The site on the bacterial CRISPR-associated endoribonuclease Cas2 poses a mixed chemical problem: a binder has to cover nonpolar side chains while satisfying exposed backbone groups and accommodating nearby charges. The starting design is a 78-residue minibinder that meets it with two helices. All structures and binding effects here are computed estimates, untested by experiment.

Target sequence: MVTLVIYDIPDDRVRERAATACLDAGLARIQYSAFVGALNTNRRRELYLKLRRVLGESPGNVRLYPVGQKELQLMLEIDNPDPNRPWGPREAGRGRAGNHP

Starting binder: SRPERQARTTIATAEELLSFARGVEDGKSPPFRSALNLLRGVKRALEERLAAVDSPELKRELRRAISEIRSLLEENAN

Structure prediction before any mutation:
């Protein structure tokens, strides 16, 4: 089942470690602070525990959502790429680990 | 090994999203267009995994997944 991981983590170093944990789980980055990957319940809980350790007492929020096929059929998207920014959802996979809004 | 487990997760992600996209009847619908954008990110992740694994069988699976995504994106380049 596809798992969506999203986070908002102010500390740059903690945010980078969160991104590394998602990449190490085999997920694909789709936004600065958003990742997707096929994880079963056990693998999703393993990633949750890893991210809990990464965040520790640092301020922030991390959410993991299982997304089924029926929910994928309901996806909506607004995609206005910024030609002046080389980093974004279309250019996912490199750049600063999660940005701070 | 860790690189192999990572690659298998990325391959499974590609397979699930490709299966979803191929099952959508309306190629102009928002779910289909969104799946294409997700697959662009997954293709990049597959390419990174290809550089990290040594198994010939796993490299072949990664290349196949990359090729399937590329073909789907090319068919829908409008």
């Amino acid at each position: 089942m596809v798992t969506l991981v999203i986070y908002d983590i102010p500390d740059d170093r903690v945010r980078e470690r969160a991104a590394t944990a998602c990449l190490d789980a085999g997920l694909a980055r789709i936004q600065y602070s958003a990742f997707v990957g096929a994880l079963n319940t056990n693998r999703r809980r393993e990633l949750y525990l890893k991210l809990r350790r990464v965040l520790g007492e640092s301020p922030g929020n991390v959410r993991l959502y299982p997304v089924g096929q029926k929910e994928l059929q309901l996806m909506l998207e607004i995609d206005n790429p910024d030609p002046n920014r080389p980093w974004g959802p279309r250019e996912a996979g490199r750049g600063r680990a999660g940005n701070h809004p | 090994s860790r690189p192999e487990r990572q690659a298998r997760t990325t391959i499974a992600t590609a397979e699930e999203l490709l299966s979803f996209a191929r099952g959508v009847e309306d190629g102009k619908s928002p779910p289909f267009r969104s799946a294409l954008n997700l697959l662009r990110g997954v293709k990049r992740a597959l390419e990174e995994r290809l550089a990290a694994v040594d198994s010939p069988e796993l490299k072949r699976e990664l290349r196949r997944a990359i090729s399937e995504i590329r073909s789907l994106l090319e068919e829908n380049a409008n």

## Mutant 1: Q6E/R49V

The Q6E/R49V mutant shows much poorer predicted binding than the starting design. Originally, binder Gln6 and Arg49 hydrogen-bond to the backbones of target Asp24 and Leu23, respectively. The mutant yields no reliable pose, but glutamate could repel Asp24, and valine's side chain cannot hydrogen-bond.

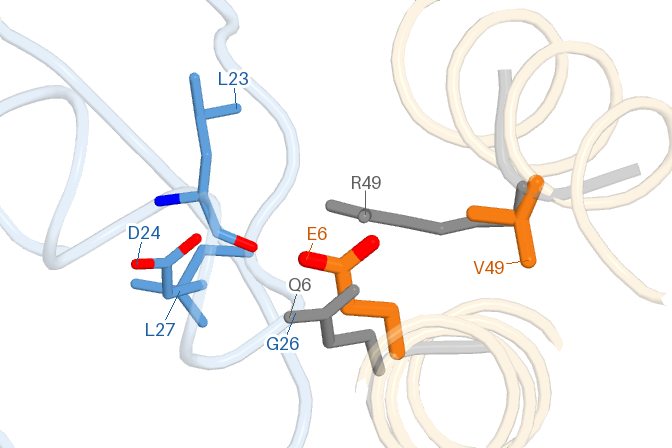
Q6E/R49V near target Leu23 and Asp24, with old side chains gray, new ones orange and target residues blue. The close-ups each come from a single predicted structure, whose polar contacts are dashed; only those that persist from model to model count as bonds in the text.

## Mutant 2: E16W/V24Q

The predicted effect of E16W/V24Q on target engagement is an improvement. Binder Trp16 gives up glutamate's backbone hydrogen bonds to target Met1 and Val2 but still covers both, and extends to Gly68, Gln69 and Leu72. In the binder's loop, Gln24 hydrogen-bonds to target Gln73, where valine had no lasting contact. Either the broad ring or the new bond could help. This becomes the current lead.

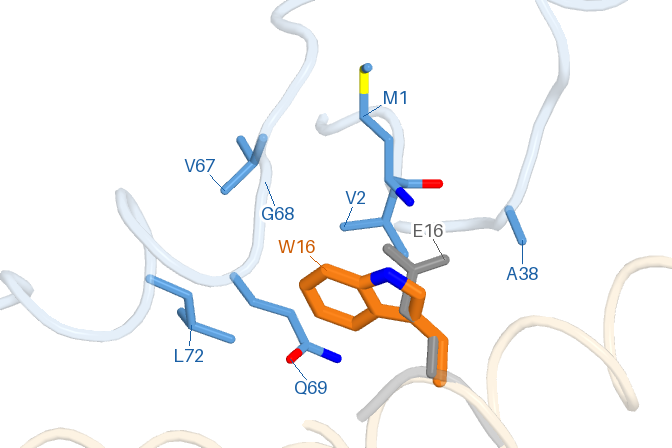
E16W among target Met1, Val2, Gln69 and Leu72.

## Mutant 3: S19E/L38M

S19E/L38M may make the binder more potent, according to the prediction. Binder Met38 keeps leucine's contact with target Ile30 and adds Leu72, perhaps through its longer, flexible chain. Binder position 19 only grazes target Gln69 before and after, while Trp16 gains a backbone hydrogen bond to that residue. Both replacements join the current lead.

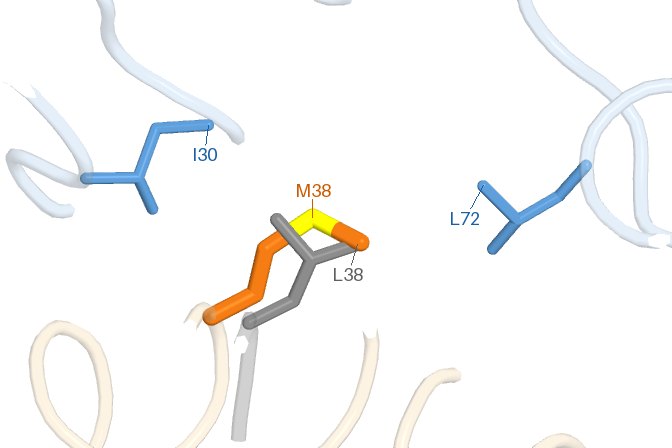
L38M beside target Ile30 and Leu72.

## Mutant 4: L17N/P31K

L17N/P31K is predicted to be strongly unfavorable for binding. In the current lead, binder Leu17 brushes target Leu72, and Pro31 rests against target Gln73 and Met75. No dependable pose emerges, so a penalty for polar groups in these nonpolar positions is only a guess.

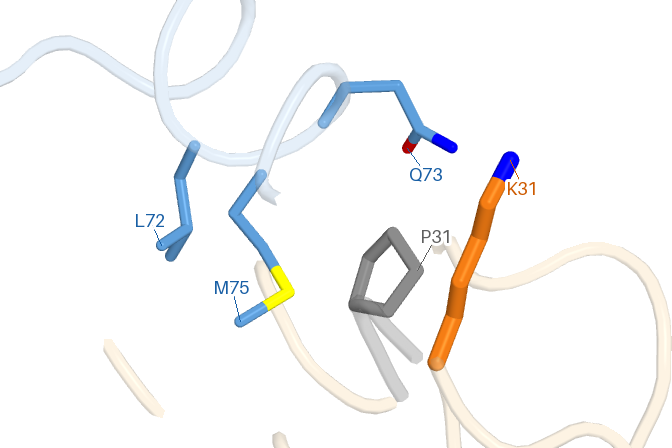
P31K, overlaid on the earlier design's pose, near target Leu72, Gln73 and Met75.

## Mutant 5: R33A/V42I

The R33A/V42I mutant's predicted affinity drops sharply. Binder Ala33 loses arginine's marginal contact with target Glu77, while Ile42 meets target Ala28 just as valine does. Such small contact changes leave the drop unexplained.

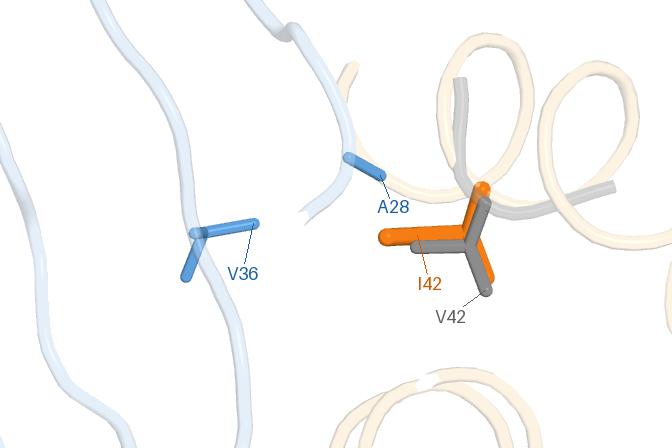
V42I beside target Ala28 and Val36.

## Mutant 6: T9L/A12F

Built into the current lead, T9L/A12F greatly loosens modeled binding. Binder Phe12 makes fuller contact with target Ala38 than alanine does, but Leu9 only skims target Gly26, where threonine fits closely. The extra bulk may hold the first helix off the surface.

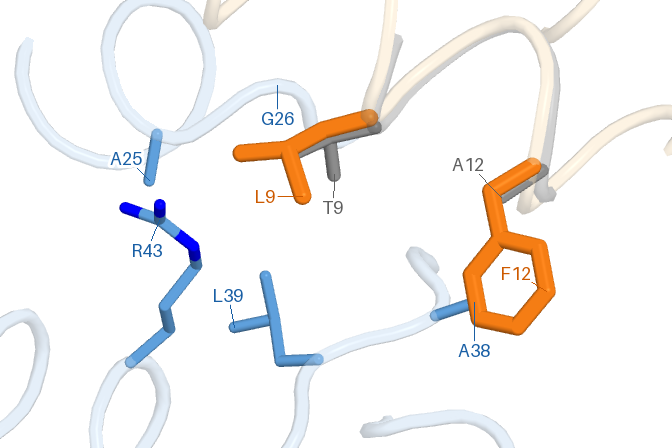
T9L/A12F near target Gly26 and Ala38.

## Mutant 7: Q6H/V42P

The Q6H/V42P mutant shows far poorer predicted binding. Binder His6 preserves the backbone hydrogen bond to target Asp24, and Pro42 still touches target Ala28. Proline may distort the second helix, however, and the binder's hydrogen bonds to target Gln69 and Gln73 disappear.

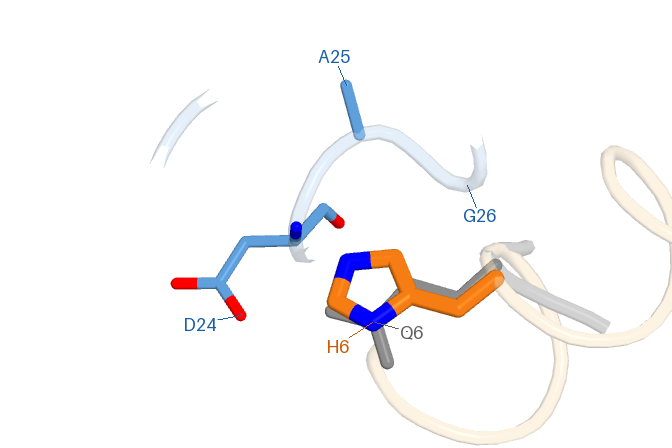
Q6H beside target Asp24, Ala25 and Gly26.

## Mutant 8: F20M/R44F

With F20M/R44F, predicted target engagement is greatly reduced. Binder Met20 meets the same target residues as phenylalanine (Gln69, Leu72 and Gln73), though perhaps less snugly than a flat ring. Binder Phe44 adds contact with target Pro89 and Arg90, but Gln24 loses its bond to target Gln73.

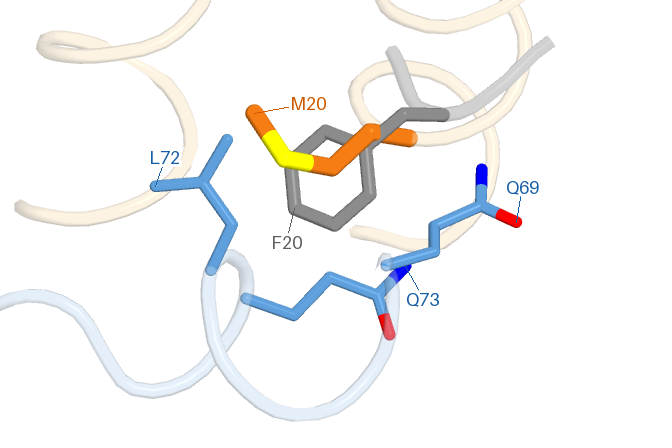
F20M against target Gln69, Leu72 and Gln73.

## Mutant 9: W16F/M38L

W16F/M38L is expected to make the binder less potent. Binder Phe16 retains tryptophan's partners with a smaller ring, and Leu38 keeps target Ile30 but trades Leu72 for Met75. Thinner coverage around target Leu72 could account for the decline.

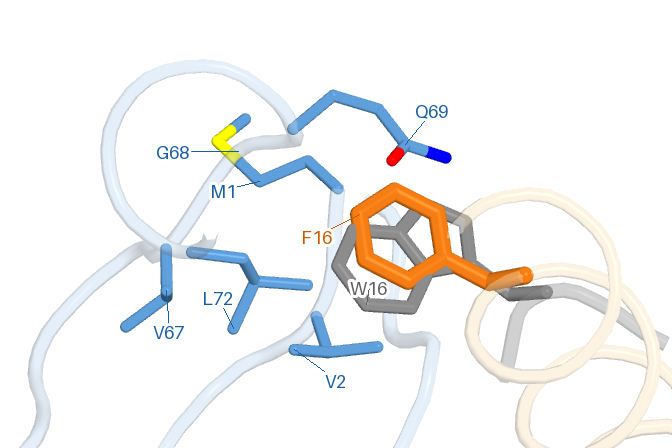
W16F among target Met1, Val2, Gln69 and Leu72.

## Mutant 10: R33M/R49N

R33M/R49N is computed to be highly unfavorable for binding. Neither new side chain holds a target contact. Binder Arg33 was only brushing target Glu77, so the more visible loss is Arg49's bond to the backbone of target Leu23, which asparagine is probably too short to reach.

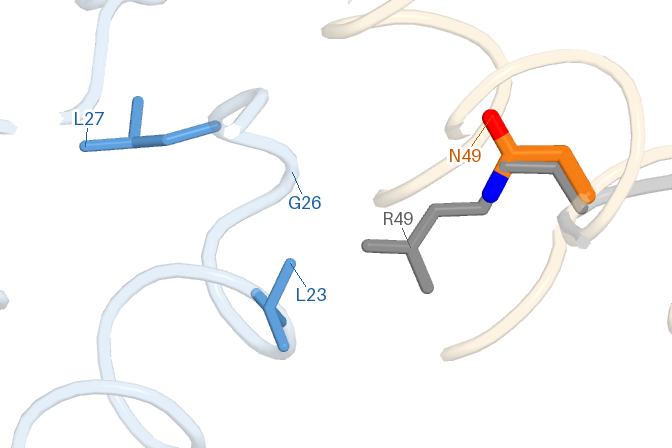
R49N near target Leu23, Gly26 and Leu27.

## Mutant 11: R44V/R49Y

The R44V/R49Y mutant's modeled affinity falls steeply. Binder Val44 picks up target Pro89 and Arg90, but Tyr49 merely grazes target Leu23 and Gly26. The backbone hydrogen bond is gone again, suggesting that length cannot stand in for arginine's donor groups.

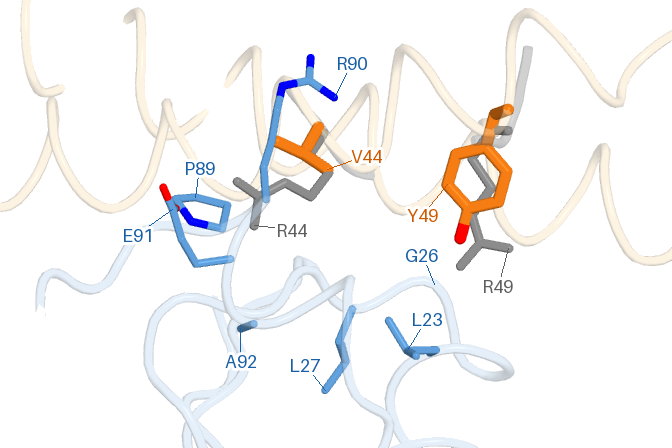
R44V/R49Y with target Leu23, Gly26, Pro89 and Arg90.

## Mutant 12: L17F/E19M

Introduced into the current lead, L17F/E19M loosens predicted binding. Binder Phe17 reaches target Val2, Val36 and Leu72, well beyond leucine's light touch, while position 19 stays peripheral. Binder Thr13 and Met38 lose target Val36 and Leu72, respectively, so the ring may partly displace existing contacts.

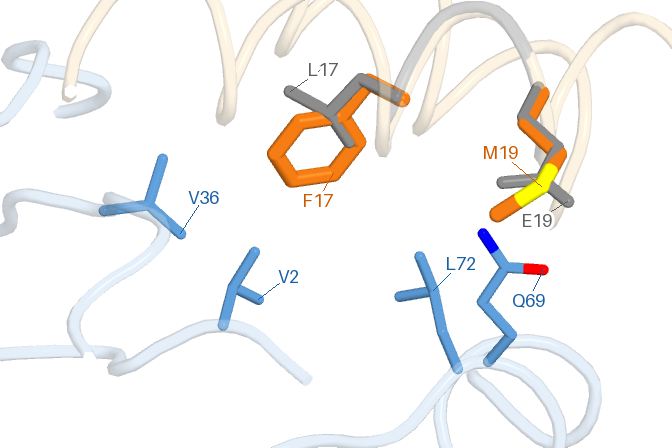
L17F/E19M near target Val2, Val36, Gln69 and Leu72.

## Mutant 13: T9W/T13V

The T9W/T13V mutant shows much weaker computed binding. Binder Trp9 spreads from target Gly26 onto Ala25 and Arg43, while Arg5 loses contact with that arginine. Binder Val13 matches threonine's shape and keeps target Val36 and Gly37, but lacks the hydroxyl that bonds to the Ala38 backbone. Crowding or the missing bond could be responsible.

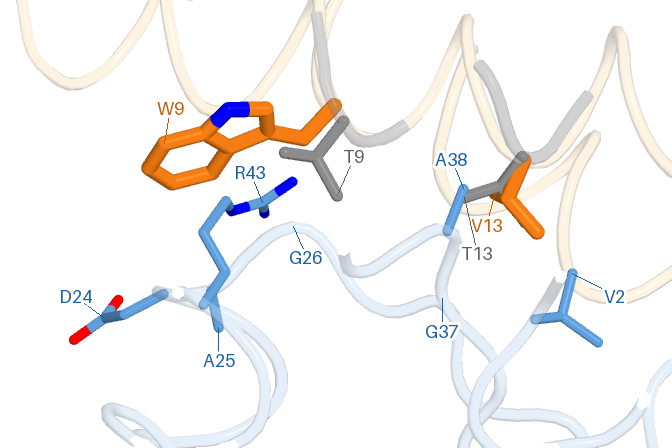
T9W/T13V near target Gly26, Gly37, Ala38 and Arg43.

## Mutant 14: R5A/R49E

R5A/R49E causes a large predicted reduction in target engagement. Binder Ala5 removes a like-charge pairing with target Arg43, along with most of the contact there. Binder Glu49 cannot donate arginine's hydrogen bond to target Leu23, and Gln6 switches from the target's Asp24 backbone to Leu23. Any electrostatic relief seems to be outweighed.

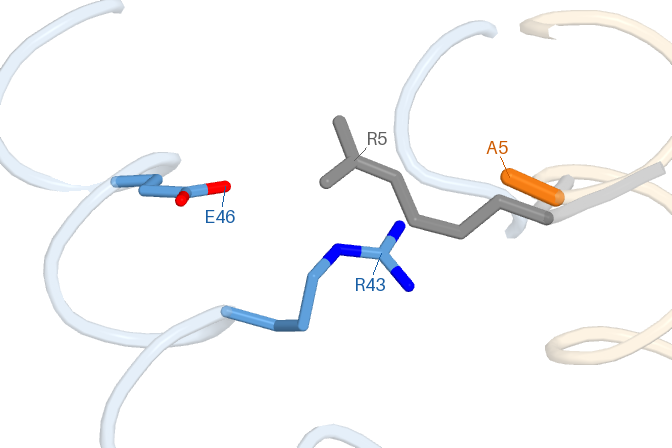
R5A near target Arg43 and Glu46.

## Mutant 15: T10Q/F20Y

The model suggests that T10Q/F20Y makes the binder far less potent. Binder Tyr20 keeps phenylalanine's contacts and adds hydrogen bonding to target Gln73, but Gln10 loses threonine's bond to the target Gly26 backbone. A short, well-placed hydroxyl may matter more than the added bonding.

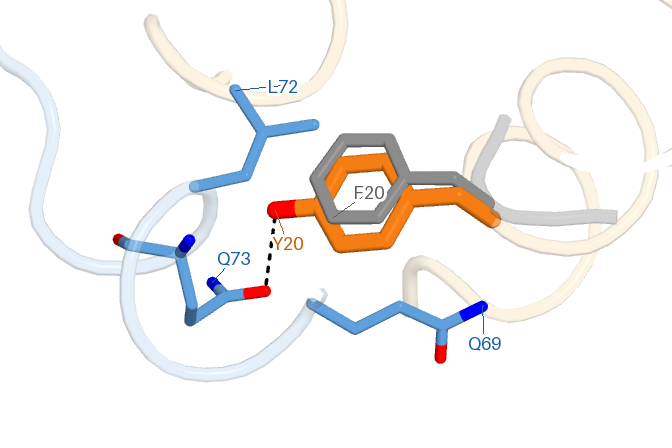
F20Y against target Gln69, Leu72 and Gln73.

## Mutant 16: W16N/E19H

W16N/E19H is predicted to be very unfavorable for binding. Binder Asn16 keeps target Val2 and the backbone bond to Gln69, but gives up packing against Met1, Gly68, Gln69 and Leu72. Binder His19 remains marginal, so the uncovered patch is the likelier cause.

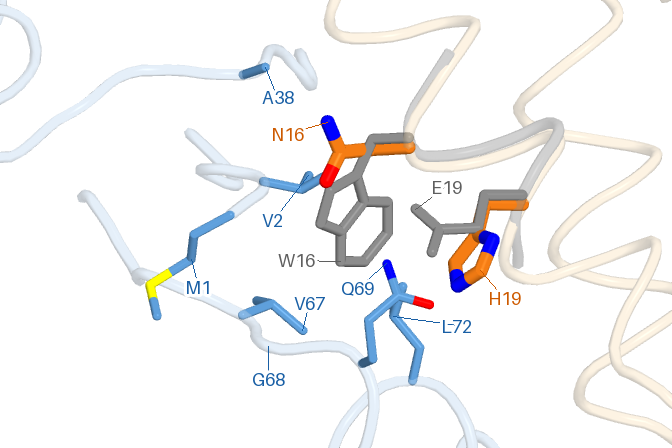
W16N/E19H near target Met1, Val2, Gln69 and Leu72.

## Mutant 17: L17F/S34I

The L17F/S34I mutant's predicted affinity increases. Binder Phe17 again contacts target Val2, Val36 and Leu72. Binder Ile34 extends serine's contact with target Met75 to Leu72, Leu76 and Glu77, and Pro30 regains Leu76, although Met38 loses Leu72. Since L17F fared worse alongside E19M, the gain may reflect isoleucine's nonpolar bulk, keeping Glu19, or both. This becomes the current lead.

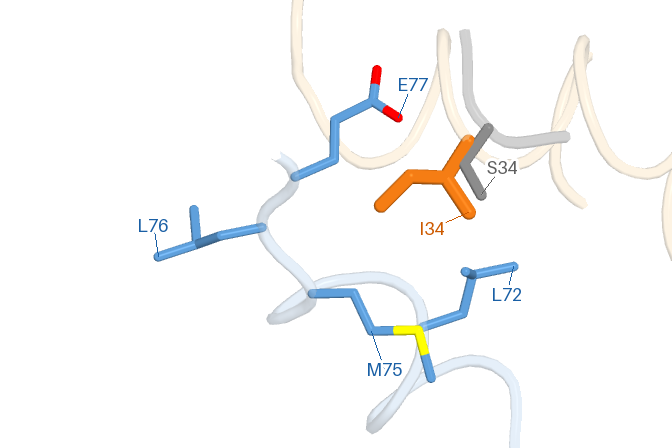
S34I against target Leu72, Met75, Leu76 and Glu77.

## Mutant 18: T9Q/T13E

Added to the current lead, T9Q/T13E severely loosens predicted binding. The binder's threonines sit against target Gly26, Val36 and Gly37, with Thr13 bonding to the Ala38 backbone. The mutant has no trustworthy pose; longer chains, one of them charged, may not fit so close to the target backbone.

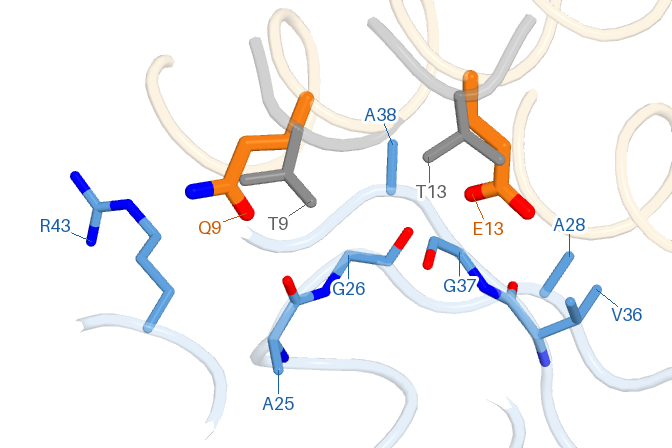
T9Q/T13E near target Gly26, Val36, Gly37 and Ala38.

## Mutant 19: Q24I/P30V

The Q24I/P30V mutant shows poorer predicted binding. Binder Ile24 cannot make glutamine's hydrogen bond to target Gln73. Binder Val30 keeps proline's contact with target Leu76, but Ile34 loses Leu72 and Leu76, perhaps because the start of the second helix shifts.

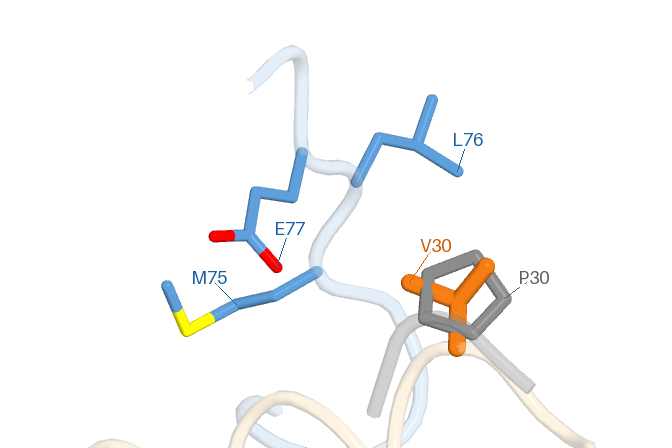
P30V beside target Met75, Leu76 and Glu77.

## What this target wants

The best design is mutant 17, which carries E16W/L17F/S19E/V24Q/S34I/L38M and is predicted to bind far better than the start, with a confidently modeled interface.

Final binder: SRPERQARTTIATAEWFLEFARGQEDGKSPPFRIALNMLRGVKRALEERLAAVDSPELKRELRRAISEIRSLLEENAN

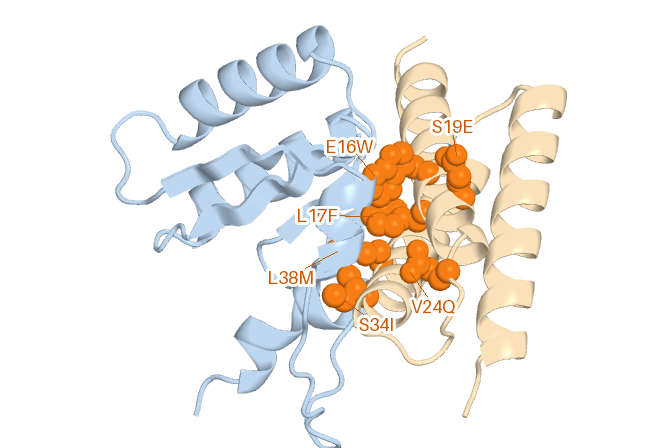
The final complex, with the target pale blue, the binder pale orange and side chains that differ from the start as orange spheres.

Because replacements came in pairs, single-position preferences are inferences. The predictions favor large nonpolar side chains around target Val2, Val36, Leu72 and Met75: binder Trp16, Phe17, Phe20 and Ile34, with Met38 on target Ile30. At the edge, they favor binder Gln24 bonding to target Gln73, and prolines at binder positions 30 and 31.

Where the target presents its backbone, they favor small residues and well-placed hydrogen bond donors. Binder Thr9 lies against target Gly26, while Thr10 and Thr13 bond to the target's Gly26 and Ala38 backbones. Binder Gln6 and Arg49 do the same at target Asp24 and Leu23, and every mutant lacking Arg49 fares far worse.

The predictions argue against enlarging binder position 9, shrinking position 16, putting proline in the middle of the second helix, or giving up those backbone hydrogen bonds to gain contacts elsewhere.